# A nanobody against a KTSC domain containing protein

The surface this nanobody covers on its target, a KTSC domain containing protein, is a patch of β-strands beside a short helix and the loop that follows it. It is largely aliphatic and aromatic, with an aspartate among the strand residues. Every structure here is computed rather than measured, and every effect on binding is likewise a prediction.

Target sequence: MAHYAYLQNQIVVDIIVGKDENELIDGLDPETYYAIGTPYTVKRTSYNGRIRYNYAGIGYVYDSIRDAFIPPKCHDEAVIDEATCRWTCANSDHDVVFPE

Starting nanobody: EVQLVESGGGLVEAGGSLRLSCVASGLSDDIRLLAWFRQVPGQEREFVSHILLRAGVTYYADSVKGRFTISRDNAKNAMYLQMNELKPDDTAVYYCAAFRHIPGLLGGGGGSDFWGQGTQVTVSS

This is the structural model for those sequences.
Amino acid sequence: MAHYAYLQNQIVVDIIVGKDENELIDGLDPETYYAIGTPYTVKRTSYNGRIRYNYAGIGYVYDSIRDAFIPPKCHDEAVIDEATCRWTCANSDHDVVFPE
Amino acid sequence: EVQLVESGGGLVEAGGSLRLSCVASGLSDDIRLLAWFRQVPGQEREFVSHILLRAGVTYYADSVKGRFTISRDNAKNAMYLQMNELKPDDTAVYYCAAFRHIPGLLGGGGGSDFWGQGTQVTVSS
Repeated sequence: MAHYAYLQNQIVVDIIVGKDENELIDGLDPETYYAIGTPYTVKRTSYNGRIRYNYAGIGYVYDSIRDAFIPPKCHDEAVIDEATCRWTCANSDHDVVFPE
Repeated sequence: EVQLVESGGGLVEAGGSLRLSCVASGLSDDIRLLAWFRQVPGQEREFVSHILLRAGVTYYADSVKGRFTISRDNAKNAMYLQMNELKPDDTAVYYCAAFRHIPGLLGGGGGSDFWGQGTQVTVSS
């Protein structure tokens, strides 16, 4: 089984458990199949970093250039760490946990 | 057992407003969204609006966007549809539905969805 994020305007609005990424459903990959007939796009997500940066959480932004799920920005001054695709900030520890 | 009970339908003149309610009980943790559909006899059910339960995100069919507002009251286990600027074309039986997955906008299918009995809305010209 694999996890899939539903996106509205590149923002994660739900996460589901679906078929493995190698399984076709009616001849379609799961990302395509789970998006059919919805206003959302679908992107696979993983805890172990086997695909895309960061496991998706509700409220994360999918960045198609980095191919990453980016958590909400903690401060206006925060800067993305290109190695992790997570925010950094000079003023405090920003290990932000977002509910699913 | 999931139970959905709609109320608030009735007769209203064009340009008027109605507020529909759906009381949802027995929702399991795997329910993803609540939705409103409507149906005119002899036609297929038409998607109206949905609300995603985890994110609170709403979505509307183009035909009702700007006129209808879906909302939720978690304390009362209720979903509402505020219908403003009603038109004769809005006349239908309105159904509340609950889904275990995010279905296609043309309607849910199979045993992963639950439906209420419907409430009649009639908009006179």

Numbering runs sequentially along each chain, without an antibody scheme. At the outset, the binder's R32 in CDR1 and R54 in CDR2 form salt bridges with target D14. Also in CDR2, L52, A55 and V57 gather around target V13, while H50 meets target Y40 and Y59 meets target P39. From CDR3, I102 rests against target Y6, T38 and Y40. Each design is made from the current lead and compared with it, beginning with this sequence.

## Design 1: L105R

With L105R in CDR3, the binder is predicted to bind about as well as before. The leucine makes a backbone-to-backbone hydrogen bond with target G37, whereas the arginine lies against target I36. Arginine has a long aliphatic stem, so one modest contact may simply replace another. The starting sequence remains the current lead.

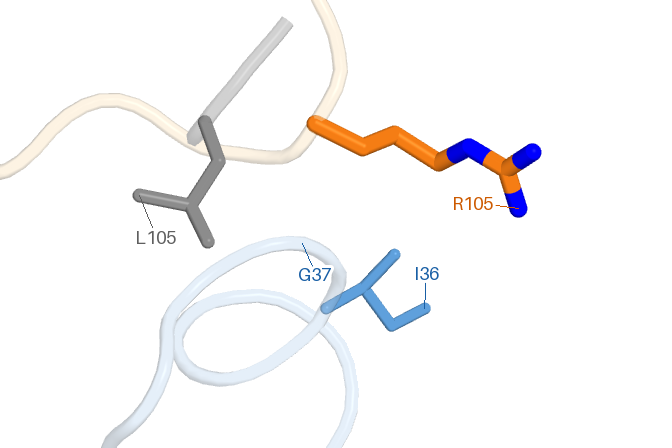
L105R near target I36 and G37, with the old binder laid onto the new pose; in the close-ups, old side chains are gray, new ones orange and target residues blue. Here and below, any dashes link polar atoms that lie close in one sampled model; the text goes by what most predictions agree on, which may be fewer bonds.

## Design 2: H50E

H50E, in CDR2, shifts predicted binding unfavorably. The histidine both hydrogen-bonds to target Y40 and packs against it, and with glutamate the model cannot place the binder reliably. A carboxylate can accept a hydrogen bond, but it probably makes a poor substitute for a ring lying against a tyrosine. We keep the histidine.

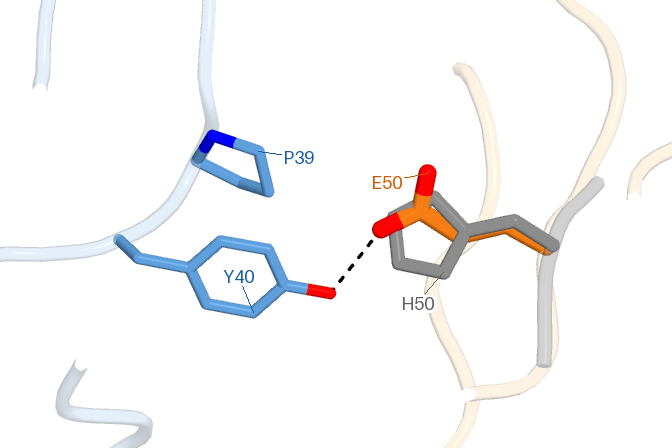
H50E with target P39 and Y40.

## Design 3: Y59F

For Y59F, the computed change in binding is essentially nil. Either ring at this CDR2 position sits against target P39, a familiar pairing of aromatic and proline. That suggests the hydroxyl contributes little. With nothing gained, the current lead retains its tyrosine.

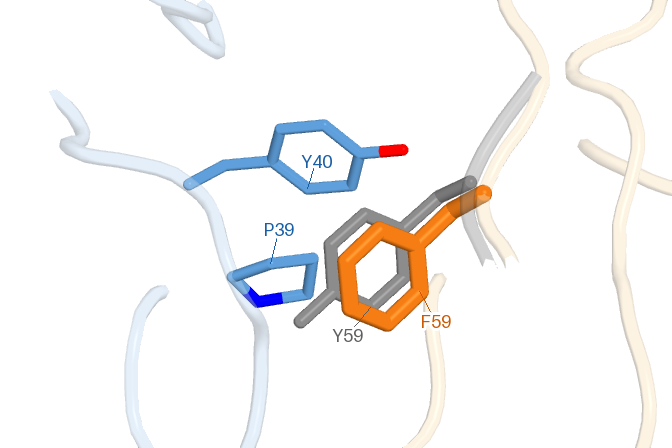
Y59F with target P39 and Y40.

## Design 4: H101G

The H101G variant behaves in the model much like the current lead. Neither histidine nor glycine at this CDR3 position makes a persistent contact with the target, so the imidazole appears dispensable. The mutation is not carried forward.

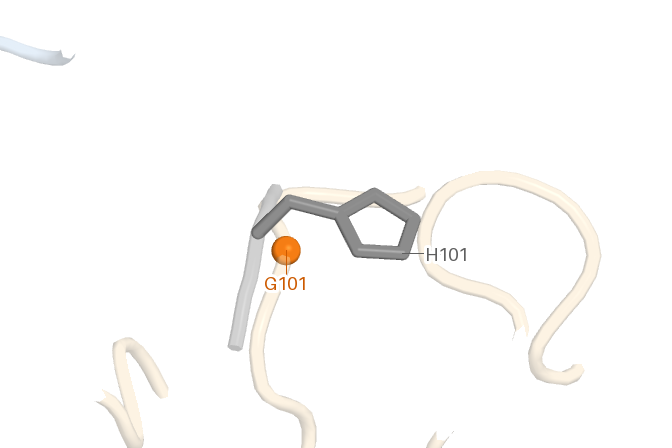
H101G, with no target residue near enough to draw.

## Design 5: L52Y and L105Q

Predicted affinity falls sharply with L52Y in CDR2 and L105Q in CDR3. In the current lead, L52 spans target V13 and Y40, and the backbone of L105 bonds to target G37. The double mutant has no dependable pose. A tyrosine may be too large for the leucine's place, but we cannot separate its effect from that of the glutamine. Both are dropped.

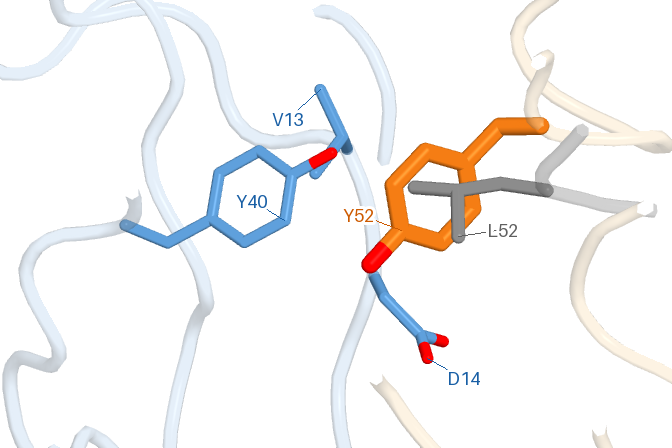
L52Y with target V13, D14 and Y40.

## Design 6: D30S

With D30S in CDR1, the binder is expected to hold the target about equally well. Although close in sequence to the binder's R32, neither the aspartate nor the serine engages the target consistently. The charge here seems to matter little, and the current lead is unchanged.

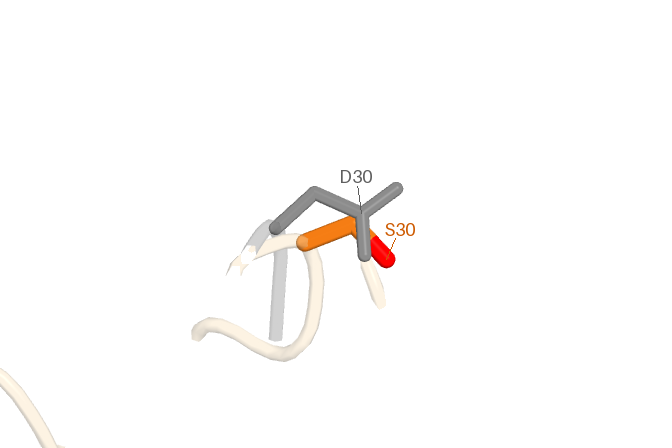
D30S, with no target residue within drawing range.

## Design 7: V57L and I102R

Together, V57L in CDR2 and I102R in CDR3 shift modelled binding strongly for the worse. V57 ordinarily touches target V13, and I102 fits among target Y6, T38 and Y40. After the substitutions, no convincing complex emerges. Putting a charge into that largely aromatic setting looks costly, though the longer leucine could also crowd V13. Neither mutation is kept.

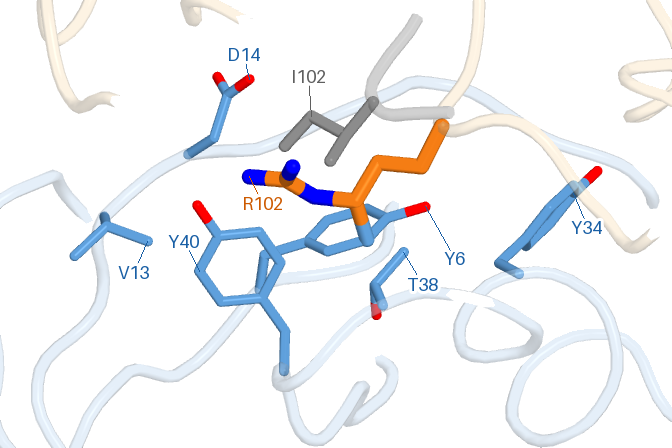
I102R among target Y6, V13, D14, Y34, T38 and Y40.

## Design 8: L52V and R54N

The CDR2 pair L52V and R54N brings a large decrease in computed binding. Besides its salt bridge to target D14, R54 hydrogen-bonds to the backbone of target I15 and lies against target I58. Asparagine has neither its charge nor its reach, and valine may be too short to span target V13 and Y40 as L52 does. The pose becomes uncertain, and either mutation could be responsible. The current lead stands.

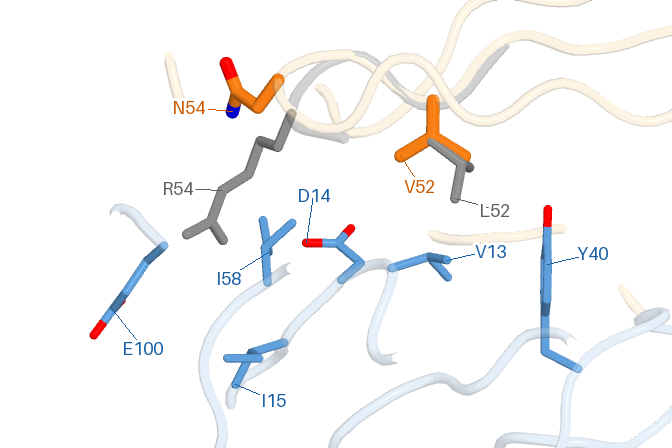
R54N and L52V, with the variant laid onto the earlier design's pose, near target V13, D14, I15, Y40 and I58.

## Design 9: G56D and H101N

The variant carrying G56D in CDR2 and H101N in CDR3 is modelled as an improved binder. Neither position has a steady contact with the target before or after, so the contacts do not explain the gain. An effect on loop conformation is possible, but neither mutation is tested alone. This design becomes the current lead, with both carried forward.

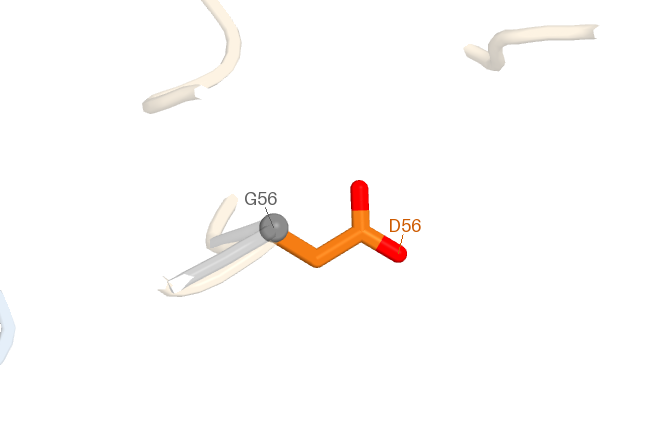
G56D, with no target residue close enough to show.

## Design 10: R32Y and L105H

Predicted affinity drops steeply with R32Y in CDR1 and L105H in CDR3. In the current lead, R32 pairs with target D14, hydrogen-bonds to the backbone of target I15 and rests on target I16, while L105 only grazes target G37. The variant settles into no reliable pose. Losing the arginine is the more obvious suspect, since tyrosine cannot replace its salt bridge, but the histidine may contribute. We take neither forward.

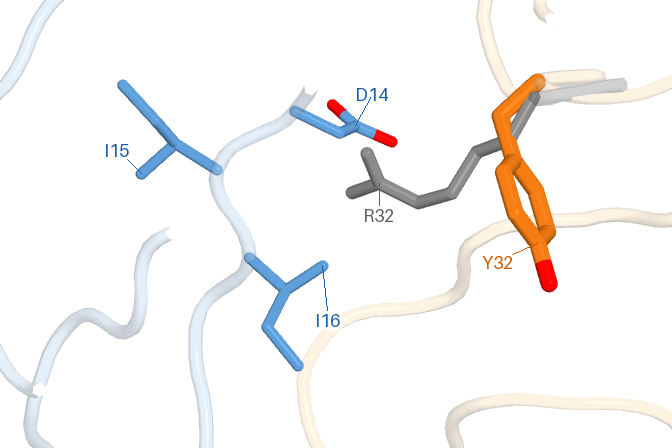
R32Y, with the variant laid onto the earlier design's pose, beside target D14, I15 and I16.

## Design 11: P103G

With P103G in CDR3, the binder is predicted to bind better. The proline only brushes target G37 and T38, whereas the glycine backbone hydrogen-bonds to target Y6. Next door, the binder's G104 gains a main-chain hydrogen bond with target I36, and R54 now packs against target D14.

Proline restricts the backbone and lacks an amide hydrogen. Glycine restores that hydrogen and permits conformations other residues find difficult, which plausibly lets the loop settle against the target. This is now the current lead.

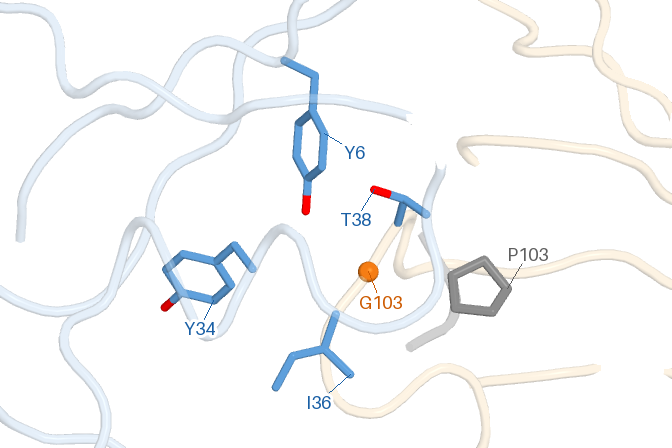
P103G, with the old binder laid onto the new pose, among target Y6, Y34, I36 and T38.

## Design 12: G104E

G104E, in CDR3, moves predicted binding far in the unfavorable direction. The glycine makes main-chain hydrogen bonds with target Y33 and I36, while the glutamate has no lasting contact. The binder's I102 picks up target T38 and L106 picks up target G37, but R54 loses its packing on target D14. The loop seems to rearrange, perhaps because its close approach to the helix leaves no room for a side chain. The glycine stays.

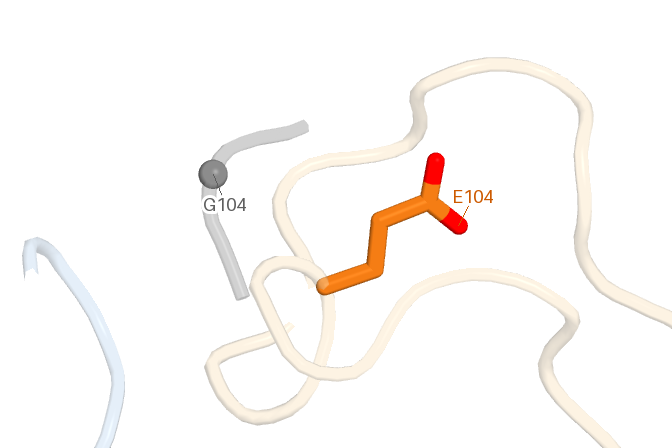
G104E, with the old binder laid onto the new pose and no target residue near enough to draw.

## Design 13: L34M

For L34M, in CDR1, computed binding increases. Neither side chain makes a regular contact with the target, so the interface offers no direct explanation. This position usually faces into the nanobody core, where a flexible methionine might support the loops differently, but that is conjecture. M34 joins the current lead.

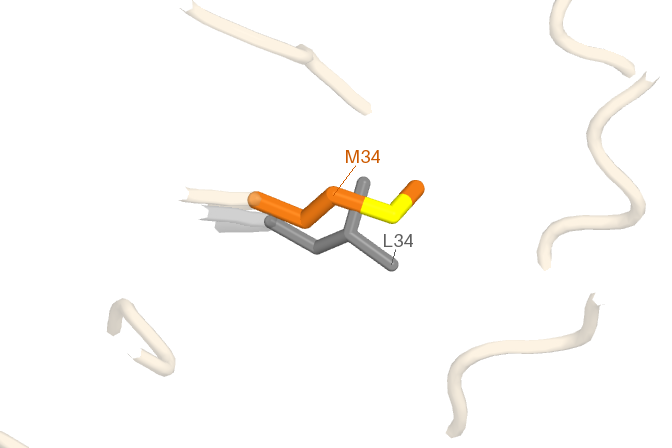
L34M, with no target residue in drawing range.

## Design 14: G111D

The G111D variant comes out as a weaker binder in the prediction. This position ends a run of glycines in CDR3, and neither residue has a stable contact with the target. Aspartate may restrict the loop or add an unwelcome charge, though the contacts cannot tell us. We retain G111.

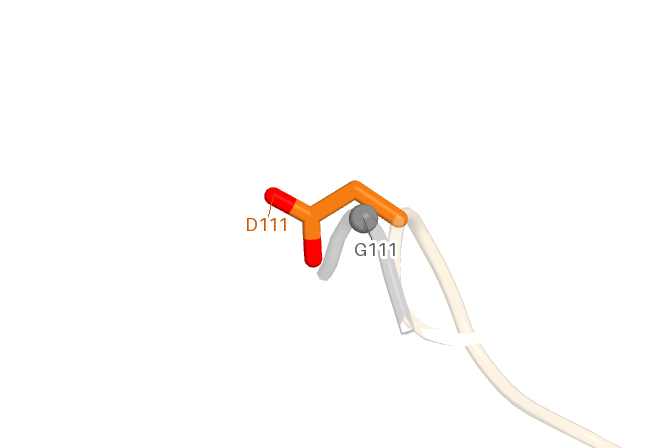
G111D, with no target residue close enough to appear.

## Design 15: F99K

Predicted affinity goes down with F99K, near the base of CDR3. Neither residue touches the target consistently, yet the binder's R54 loses its packing against target D14. The phenylalanine may help organize the binding loops in a way a charged, flexible lysine cannot. The current lead keeps F99.

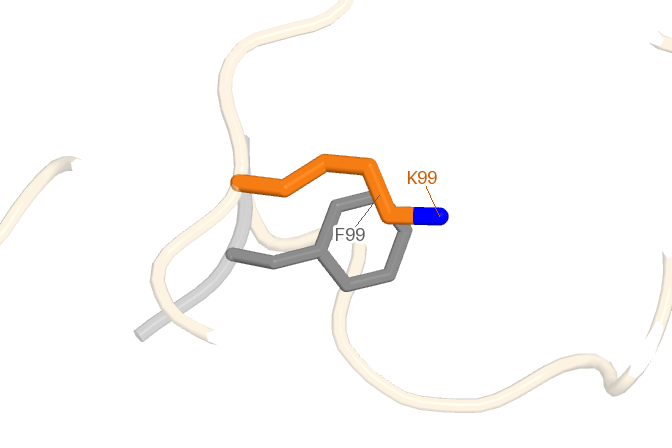
F99K, with no target residue near enough to show.

## Design 16: V57Y and L105I

With V57Y in CDR2 and L105I in CDR3, the binder is expected to bind much worse. The tyrosine keeps the valine's contact with target V13 and extends to target Q8 and Y40. Position 105 trades packing on target I36 for a main-chain hydrogen bond with target G37, which the binder's L106 also makes. Elsewhere, H50 reaches target P39 and R54 bonds to the backbone of target I15.

However, G103 loses its hydrogen bond to target Y6, and R54 its packing on target D14. The added contacts may come at the price of a displaced CDR3, although we cannot assign that to either mutation. Both are set aside.

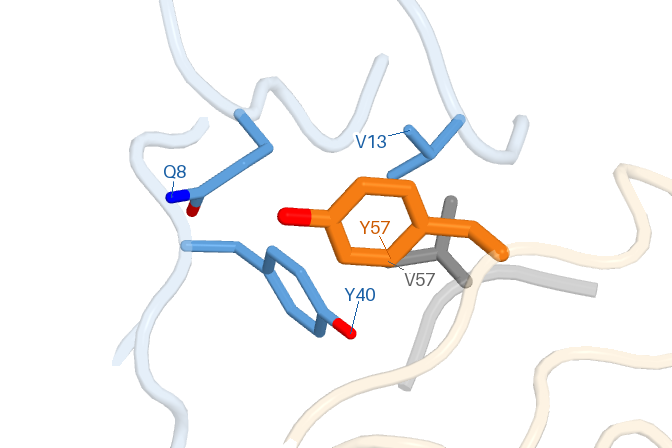
V57Y with target Q8, V13 and Y40.

## Design 17: L105W

L105W, in CDR3, shifts modelled binding for the worse. The leucine rests on target I36, but the tryptophan finds no steady partner. Since arginine reaches I36 and is tolerated in the starting sequence, the trouble may be the bulk and rigidity of the indole. The leucine remains.

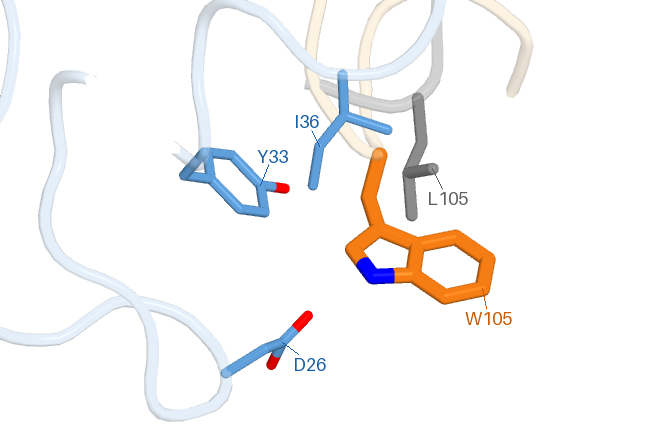
L105W near target D26, Y33 and I36.

## Design 18: G103A

G103A, in CDR3, produces a large decrease in computed binding. The alanine touches target Y34, but the backbone hydrogen bond to target Y6 disappears. The binder's H50 gains contact with target P39, while R54 loses its packing on target D14. Alanine has an amide hydrogen too, so glycine's advantage over both it and proline probably lies in its small size or conformational freedom. We keep the glycine.

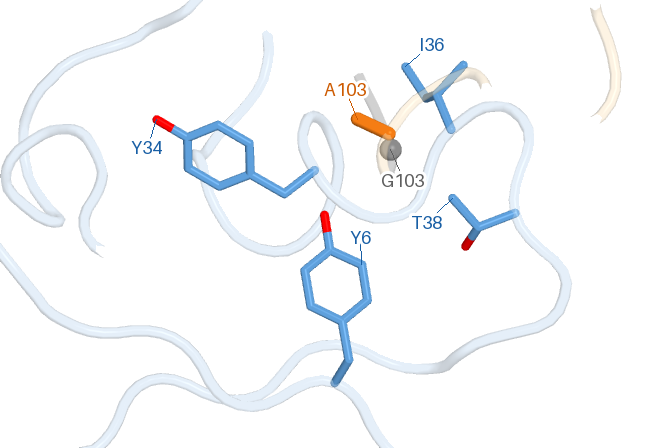
G103A among target Y6, Y34, I36 and T38.

## What this target wants from a binder

The best design overall is design 13, carrying L34M, G56D, H101N and P103G. It is predicted to bind far better than the starting nanobody, and its modelled interface is confident.

Final nanobody: EVQLVESGGGLVEAGGSLRLSCVASGLSDDIRLMAWFRQVPGQEREFVSHILLRADVTYYADSVKGRFTISRDNAKNAMYLQMNELKPDDTAVYYCAAFRNIGGLLGGGGGSDFWGQGTQVTVSS

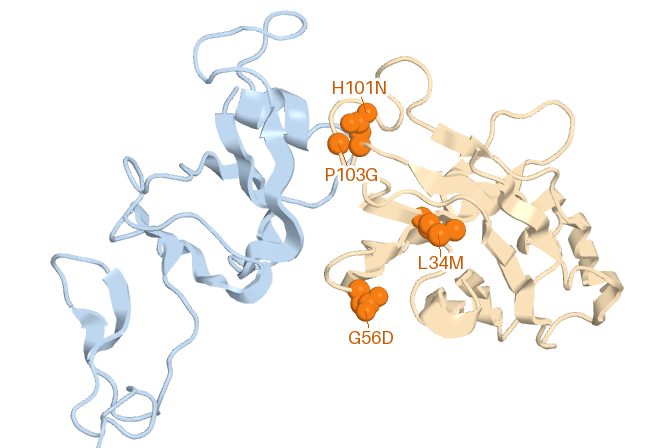
The whole final complex, with the target pale blue, the binder pale orange and side chains that differ from the start shown as orange spheres.

The predictions favor arginines at binder positions 32 and 54, both paired with target D14, with R32 also bonding to the backbone of target I15. They favor compact hydrophobic residues alongside: L52, A55 and V57 around target V13, and I102 against target Y6, D14 and Y40. The evidence for R32, R54, L52, V57 and I102 comes from contacts and double mutants, so their individual importance is unresolved. Histidine is preferred to glutamate at binder position 50, against target Y40, while tyrosine or phenylalanine at 59 suits target P39.

In CDR3, the predictions favor glycines at 103 and 104, whose backbones bond to target Y6 and I36, followed by a leucine resting on I36. Away from the contacts, they favor M34 and the D56 and N101 pair, for reasons that remain unclear. They argue against even a methyl group at 103, glutamate at 104, tryptophan at 105, lysine at 99 and aspartate at 111. On this surface, the models favor a CDR3 that brings its backbone close to the target, and larger side chains with extra contacts do not appear to make up for disturbing that fit.